A binder at this site on a YgjP-like metallopeptidase domain-containing protein has to cover greasy side chains while accommodating the charges around them. A loop places leucine and tryptophan between acidic residues, and a helical surface mixes leucine with arginines. The binder is a nanobody, and both chains are numbered sequentially, without an antibody numbering scheme. All structures and outcomes here are computed predictions, and none comes from an assay.

Target: MFDRRLHALLEQTLWVADEPPLRIQTMQTQWGSCSPNGRITLNPHLVKTPRECIDYVILHELCHIAEHNHSERFYRLLTQVMPHWEKVKARLDGMAALVLSGLPKLDND

Starting nanobody: QVQLVESGGGLVQAGDSLRLSCAASGRYDDLIAMGWFRQAPGKERERVASIDSRGGSTDYADSVKGRFTISRDNAKRTLYLQMNTLKPEDTAVYYCAALDQNMLLYWGQGTQVTVSS

Folding the sequences together gives this model.
Amino acid sequence: MFDRRLHALLEQTLWVADEPPLRIQTMQTQWGSCSPNGRITLNPHLVKTPRECIDYVILHELCHIAEHNHSERFYRLLTQVMPHWEKVKARLDGMAALVLSGLPKLDND
Amino acid sequence: QVQLVESGGGLVQAGDSLRLSCAASGRYDDLIAMGWFRQAPGKERERVASIDSRGGSTDYADSVKGRFTISRDNAKRTLYLQMNTLKPEDTAVYYCAALDQNMLLYWGQGTQVTVSS
Repeated sequence: MFDRRLHALLEQTLWVADEPPLRIQTMQTQWGSCSPNGRITLNPHLVKTPRECIDYVILHELCHIAEHNHSERFYRLLTQVMPHWEKVKARLDGMAALVLSGLPKLDND
Repeated sequence: QVQLVESGGGLVQAGDSLRLSCAASGRYDDLIAMGWFRQAPGKERERVASIDSRGGSTDYADSVKGRFTISRDNAKRTLYLQMNTLKPEDTAVYYCAALDQNMLLYWGQGTQVTVSS
């Protein structure tokens, strides 16, 4: 499932040249992360959320390949590829207590 | 700050070749990546090929590998897509795209490619 969504979303990006390595790992406080070398880690509990939330987390991490920090440039890129991401993030945040024990954020950088 | 204009589309038969061009103007040196996307009727736009600012690193969609070649000529500020062995499923509007160092995405208006059987 996550592999299929990653492949589909990669077709919508310009900046990701090679498919990034994907790791599935339970995390207590995050839905996903992106390492400095471009490895994407997704929380398996993300499967319990709507497809749009899964896509948001993956796109968020794909944007970190181009811009590591949550800078103005990062949000500029994210908004261009997912204009309504703020509503999706709010939905995901609202589900956190039900799905993850104490989960706050997508990525703490 | 960058404008992209595609050309070279048209109607061809299966097995034919076409070469698309994308003329870039404005702050070309700010670009960190360029590429070609396509959108067939009723489908989402998909990346076909991409190339980095130096022209050394390229990537292709699986459906076009071995048939399409992306290249850029920085002196002419032009991106190319050589499309060989065209198939009816390659029929789409082809868009040139670019990303600059400020994370701004630019799109051309598109050029139609139609491949008849």

At the start, the binder's framework residues Phe37 and Arg47 lie along the target's Glu11–Val16 stretch, while CDR3 meets target Arg73, Arg76, Leu77 and Gln80. Each variant is built on and compared with the incumbent, the best design so far. Swaps are always in the binder.

## Variant 1

What does Asn102Glu + Leu105Ile do in CDR3?

Result: The variant outperforms the start in silico and becomes the incumbent. Glu102 keeps the backbone hydrogen bond to target Arg76 and adds a salt bridge to it. Ile105 holds on to target Leu77 and Gln80 but leaves Leu14, which binder Leu99 now touches. Either swap could supply the gain.

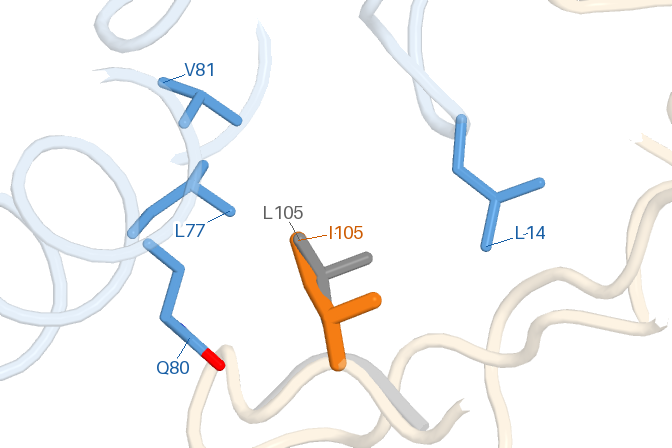
Leu105Ile with target Leu14, Leu77, Gln80 and Val81; in close-ups, old side chains are gray, new ones orange and target residues blue. These views use one predicted model apiece and draw its polar contacts as dashes; the description keeps to bonds found in a majority of the models.

## Variant 2

How does Gly35Met + Glu102Asp, in CDR1 and CDR3, fare?

Result: It is a far poorer predicted binder. No reliable complex emerges, so explanations are tentative. Gly35 only grazes target Leu14, yet there may be no room for methionine, and the shorter aspartate may reach target Arg76 less easily.

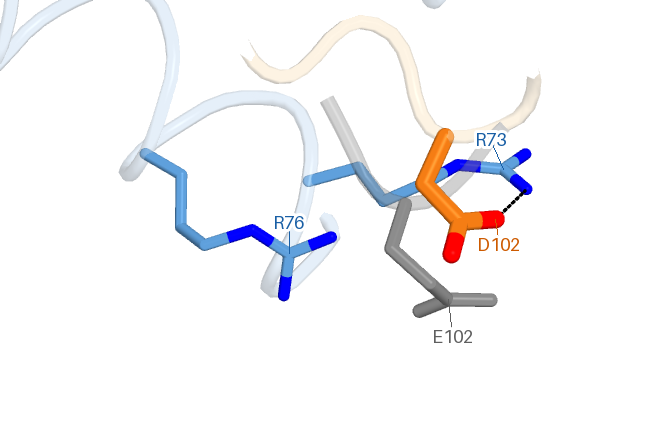
Glu102Asp with target Arg73 and Arg76.

## Variant 3

What follows from Ala33Gly + Leu99Met in CDR1 and CDR3?

Result: Predicted binding is about level, and the incumbent stays. Position 33 remains at the fringe of target Leu14. Met99 keeps target Trp15 but loses Leu14, so a flexible nonpolar replacement seems tolerable.

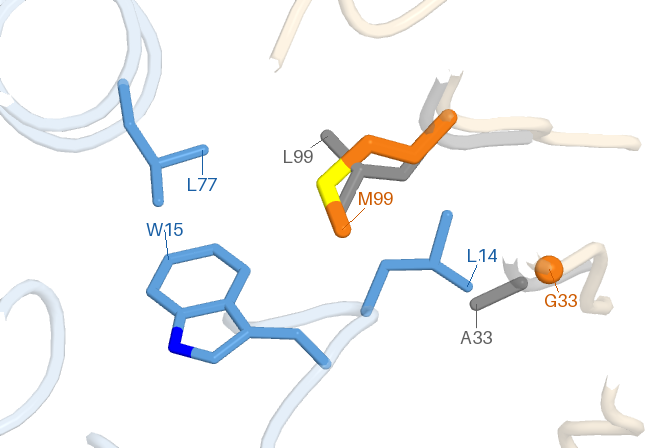
Leu99Met + Ala33Gly with target Leu14, Trp15 and Leu77.

## Variant 4

How does Ser57Thr + Asp59Lys + Ile105Pro, spanning CDR2 and CDR3, compare?

Result: It underperforms heavily in silico. Lys59 turns a like-charge encounter with target Asp18 into a salt bridge, while Thr57 finds no lasting partner. Pro105 loses target Leu77 and the backbone hydrogen bond to Gln80. Proline has no amide hydrogen and constrains the loop, which may outweigh the new charge pair.

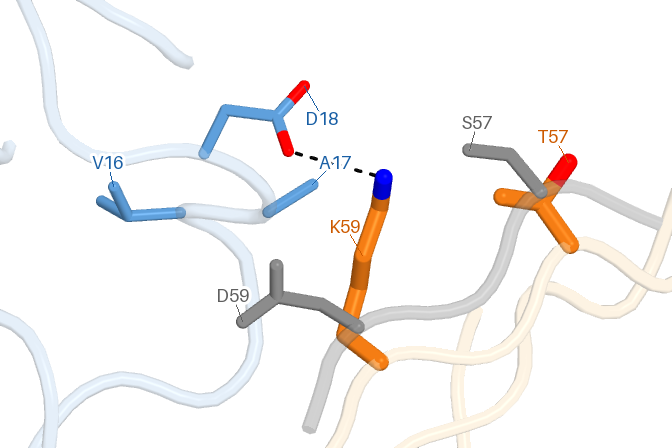
Asp59Lys + Ser57Thr with target Val16, Ala17 and Asp18.

## Variant 5

What about Ser57Gly + Leu99Lys + Ile105Leu in the same loops?

Result: This is a much poorer predicted binder, and its placement is uncertain. Leu105 worked in the starting design and Ser57 hardly reaches target Ala17. Suspicion therefore falls on Lys99, which puts a charge where leucine met target Leu14 and Trp15.

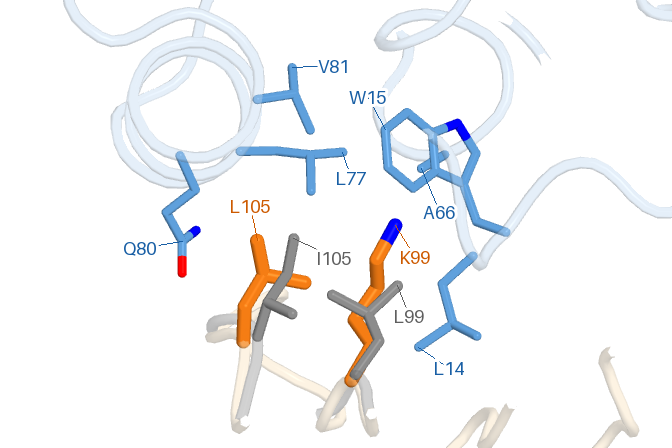
Leu99Lys + Ile105Leu, overlaid on the earlier pose, with target Leu14, Trp15, Leu77 and Gln80.

## Variant 6

What is the effect of Ser50Trp + Gln101Asn in CDR2 and CDR3?

Result: The variant roughly ties in silico and is not kept. Serine only brushed target Leu14, whereas Trp50 lies against Leu14 and Ala17 and hydrogen-bonds to the Leu14 backbone. Asn101 stays marginal to target Arg73. Losses elsewhere, including binder Arg47's bond to target Thr13, may offset the gains.

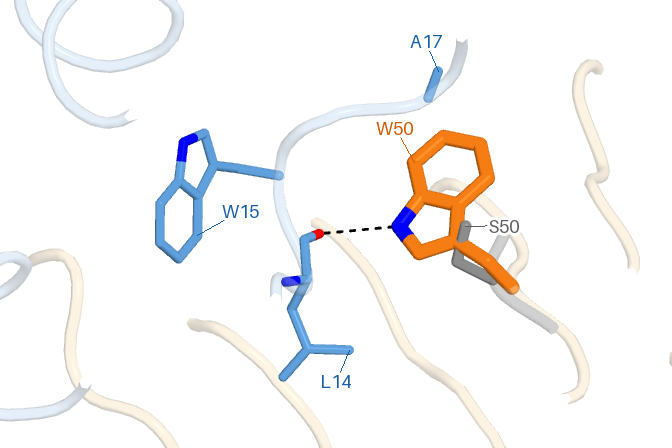
Ser50Trp with target Leu14, Trp15 and Ala17.

## Variant 7

Where does Ser57His + Ala97Ile, in CDR2 and CDR3, land?

Result: It underperforms the incumbent in silico. His57 makes no stable contact. The larger Ile97 reaches target Leu14, but binder Leu99 loses that residue and Arg47 loses its bond to target Thr13. The added bulk may simply displace useful contacts.

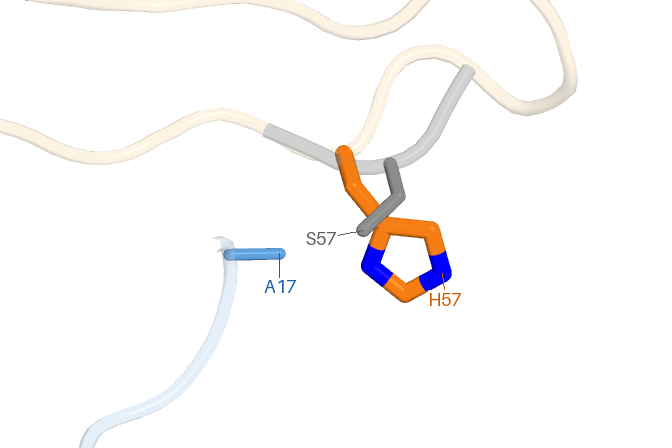
Ser57His with target Ala17.

## Variant 8

How does Ala33Val + Ser57Arg + Met103Leu, one swap per CDR, perform?

Result: It is a better predicted binder and takes over as incumbent. Val33 rests against target Leu14, which alanine scarcely reached. Leu103 retains methionine's contacts with target Arg73, Leu77 and Gln80 and adds Ala66. Arg57 has no consistent partner. Snugger nonpolar packing is a plausible cause, though no swap is isolated.

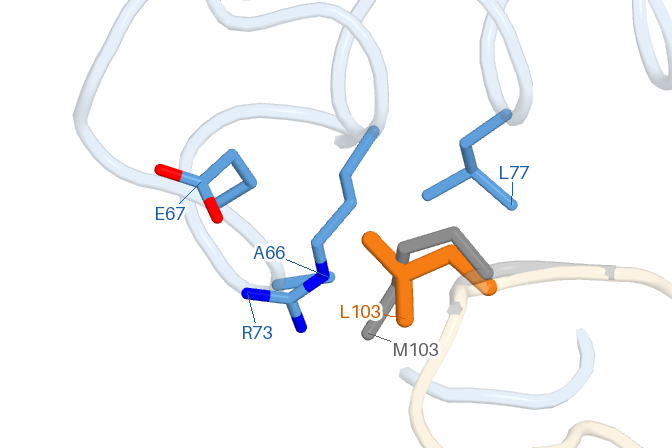
Met103Leu with target Ala66, Glu67, Arg73 and Leu77.

## Variant 9

What happens with Leu103Gln + Ile105Val in CDR3?

Result: It underperforms by a wide margin in silico, with no trustworthy pose. Both original residues cover target Leu77. Making one polar and shortening the other probably weakens that nonpolar patch.

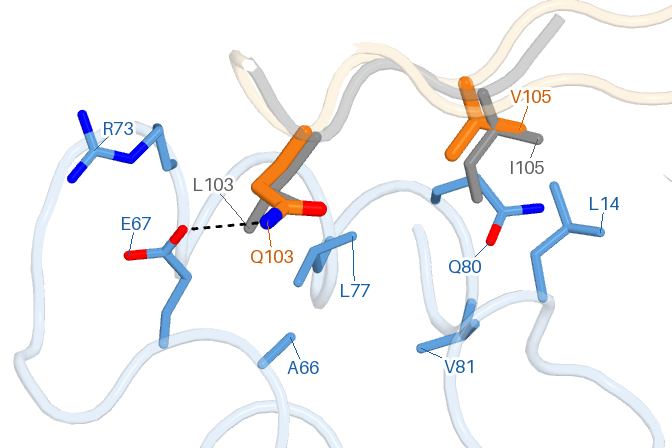
Leu103Gln + Ile105Val with target Ala66, Arg73, Leu77 and Gln80.

## Variant 10

How does CDR3 respond to Gln101Lys + Glu102Leu?

Result: Predicted binding is essentially unchanged, so the incumbent stands. The backbone hydrogen bonds, from 101 to target Arg73 and from 102 to Arg76, survive. The salt bridge disappears, suggesting that it is dispensable here.

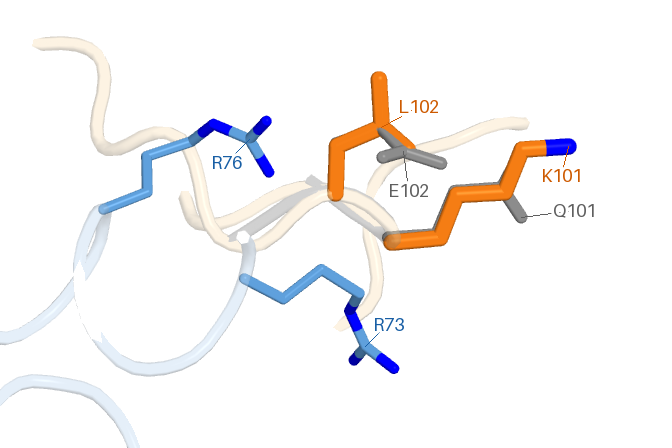
Glu102Leu + Gln101Lys with target Arg73 and Arg76.

## Variant 11

What comes of Gly35Asn + Ile105Ser in CDR1 and CDR3?

Result: The variant is a far poorer predicted binder and cannot be placed with confidence. Serine is too small and polar to replace isoleucine against target Leu77, and asparagine may crowd the space near target Leu14. Either could be responsible.

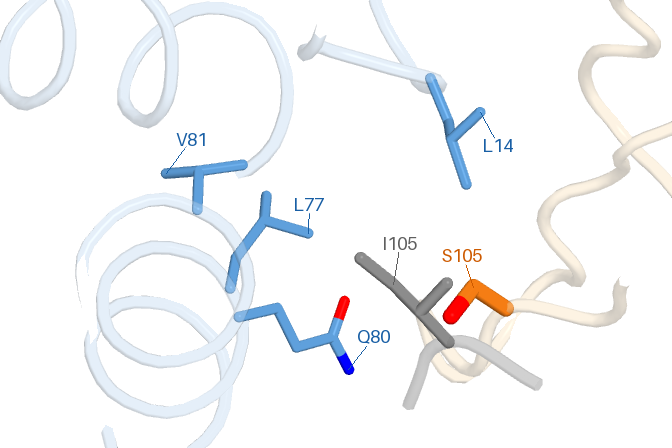
Ile105Ser with target Leu14, Leu77, Gln80 and Val81.

## Variant 12

How does Val33Thr + Leu103Val, also in CDR1 and CDR3, compare?

Result: It underperforms sharply in silico. Thr33 still touches target Leu14, though it brings a hydroxyl to a nonpolar neighbor. Val103 keeps target Arg73 and Leu77 but exchanges Ala66 for Glu67. These modest contact changes do not readily explain so large a drop.

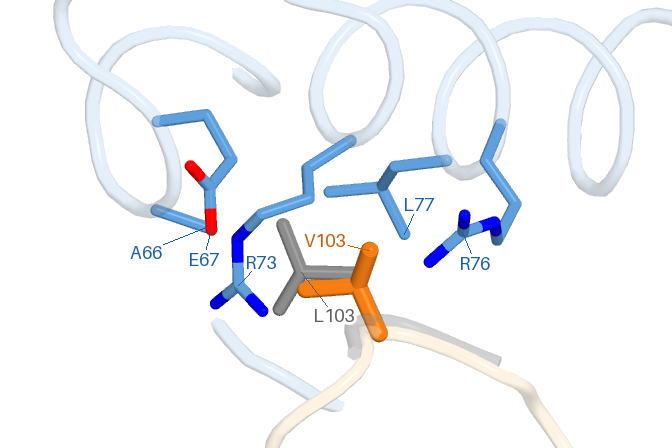
Leu103Val with target Ala66, Glu67, Arg73 and Leu77.

## Variant 13

And Gly35Ser + Ala98Thr + Leu103Val in those loops?

Result: This is a much poorer predicted binder. Ser35 and Thr98, like their predecessors, only skim target Leu14. Val103 again loses target Ala66, and a new salt bridge from binder Glu102 to target Arg73 brings no rescue. The recurrence suggests that valine fits poorly, although Ser35 may contribute.

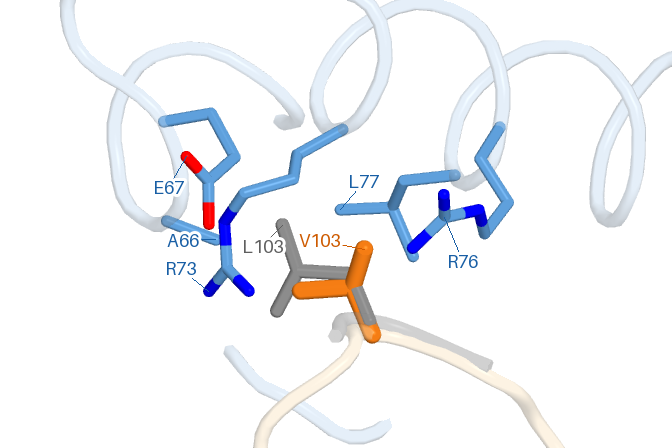
Leu103Val with target Ala66, Glu67, Arg73, Arg76 and Leu77.

## Variant 14

What does Val33Asn + Gly35Glu do in CDR1?

Result: It falls far below the incumbent in silico. Asn33 trades packing on target Leu14 for a hydrogen bond to its backbone, and Glu35 presses against the same leucine. Stripping water from a carboxylate beside a greasy residue is probably costly.

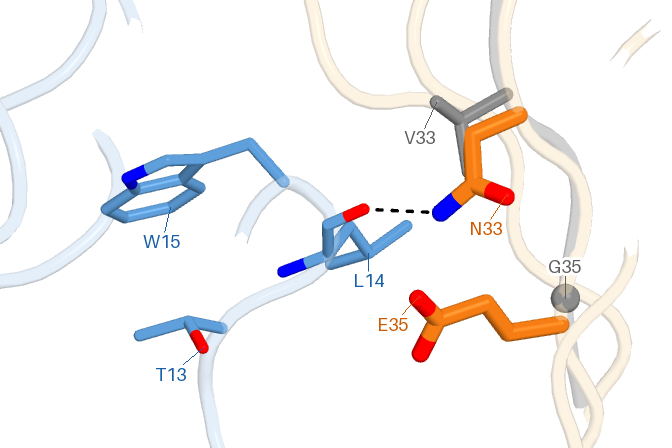
Val33Asn + Gly35Glu with target Thr13, Leu14 and Trp15.

## Variant 15

How does Gln101Glu + Leu104Arg fare in CDR3?

Result: It matches the incumbent in silico, more or less, and is set aside. Glu101 preserves the backbone bond to target Arg73. Arg104 lies against target Arg76 as leucine did, and its long chain may allow packing despite the like charges.

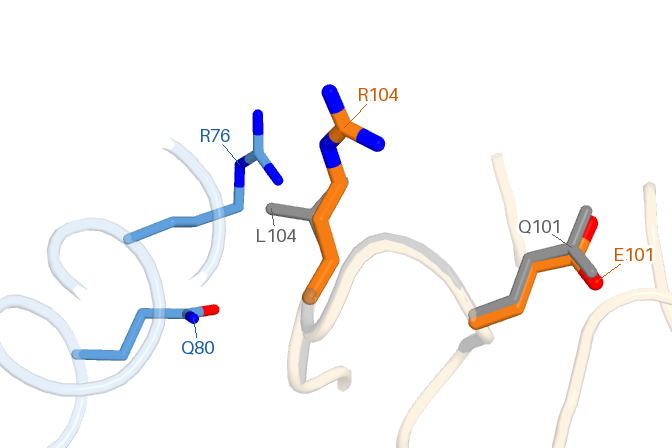
Leu104Arg + Gln101Glu with target Arg76 and Gln80.

## Variant 16

What about Gln101Lys + Leu104Ile at the same positions?

Result: Predicted binding hardly moves, and the incumbent remains. Lys101 loses the backbone bond to target Arg73, while Ile104 maintains packing on Arg76. Both positions appear permissive.

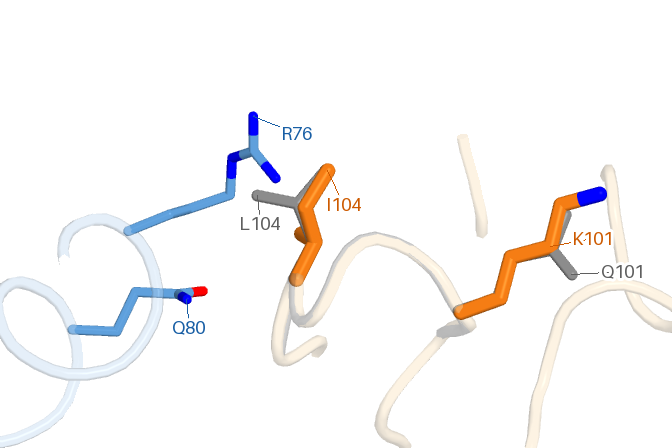
Leu104Ile + Gln101Lys with target Arg76 and Gln80.

## Variant 17

What is the effect of Glu102Asp + Leu103Ile in CDR3?

Result: It is a far poorer predicted binder, with no dependable pose. Isoleucine branches next to the backbone, as valine does, and may not fit leucine's niche by target Ala66 and Leu77. Asp102 also appeared in variant 2, so it remains a suspect.

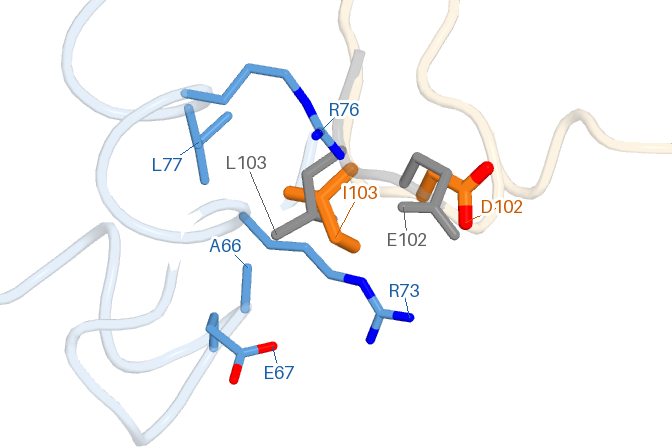
Leu103Ile + Glu102Asp with target Ala66, Arg73, Arg76 and Leu77.

## Variant 18

How does Asp59Val + Leu104Arg, in CDR2 and CDR3, perform?

Result: It outperforms the incumbent in silico and replaces it. Val59 keeps the packing on target Ala17 while removing a negative charge beside target Asp18. Arg104 again lies against target Arg76. Since Arg104 brought no gain in variant 15, relief of the acidic repulsion is the likelier cause, though neither swap is tested alone.

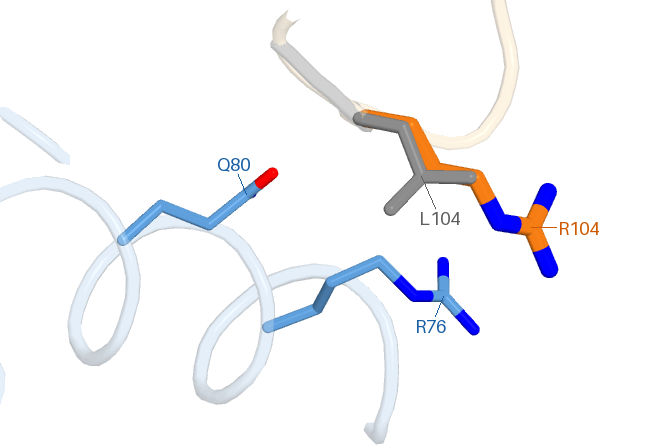
Leu104Arg with target Arg76 and Gln80.

## Variant 19

What follows from Leu103His + Arg104Asp in CDR3?

Result: The variant underperforms badly in silico. His103 keeps leucine's partners and adds target Glu67, and Asp104 replaces the like-charge pairing with a salt bridge to target Arg76. The contacts do not explain the drop; a polar ring may be ill suited to the niche at 103.

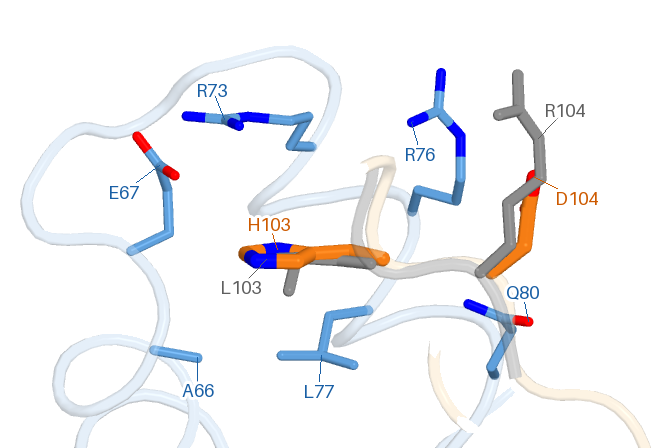
Leu103His + Arg104Asp with target Ala66, Glu67, Arg73, Arg76 and Leu77.

## The resulting design

Variant 18 is the best overall and a far better predicted binder than the start. It carries Ala33Val + Ser57Arg + Asp59Val + Asn102Glu + Met103Leu + Leu104Arg + Leu105Ile. Its interface is confidently modelled, and binder Arg57 now forms a salt bridge with target Asp18.

Final nanobody: QVQLVESGGGLVQAGDSLRLSCAASGRYDDLIVMGWFRQAPGKERERVASIDSRGGRTVYADSVKGRFTISRDNAKRTLYLQMNTLKPEDTAVYYCAALDQELRIYWGQGTQVTVSS

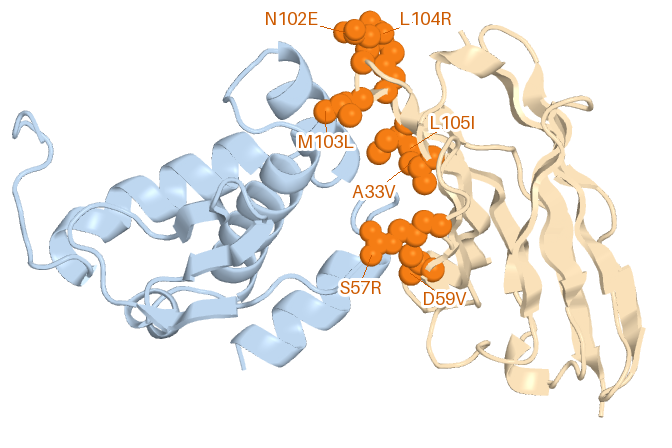
The whole final complex, with the target pale blue, the binder pale orange and side chains that differ from the start as orange spheres.

## What this target wants

The predictions favor nonpolar cover for two target leucines. Leu77 is served by binder Leu103 and Ile105, whose backbones also hydrogen-bond to target Gln80. Leu14 is served by binder Val33, Phe37 and Leu99. Framework Arg47 bonds to the target loop's backbone, although neither it nor Phe37 is ever varied.

Near target Ala17 and Asp18, the favored binder pairing is a neutral Val59 with a positive Arg57. Binder positions 101, 102 and 104, facing the target's arginines, accept both charged and neutral side chains, though both Asp102 variants and the Asp104 variant fare poorly.

The predictions argue against replacing binder Gly35, putting lysine at 99, using polar or β-branched residues at 103, or placing proline or smaller side chains at 105. These warnings all rest on combined swaps. Overall, a well-fitted nonpolar contact appears to be worth more here than an extra salt bridge.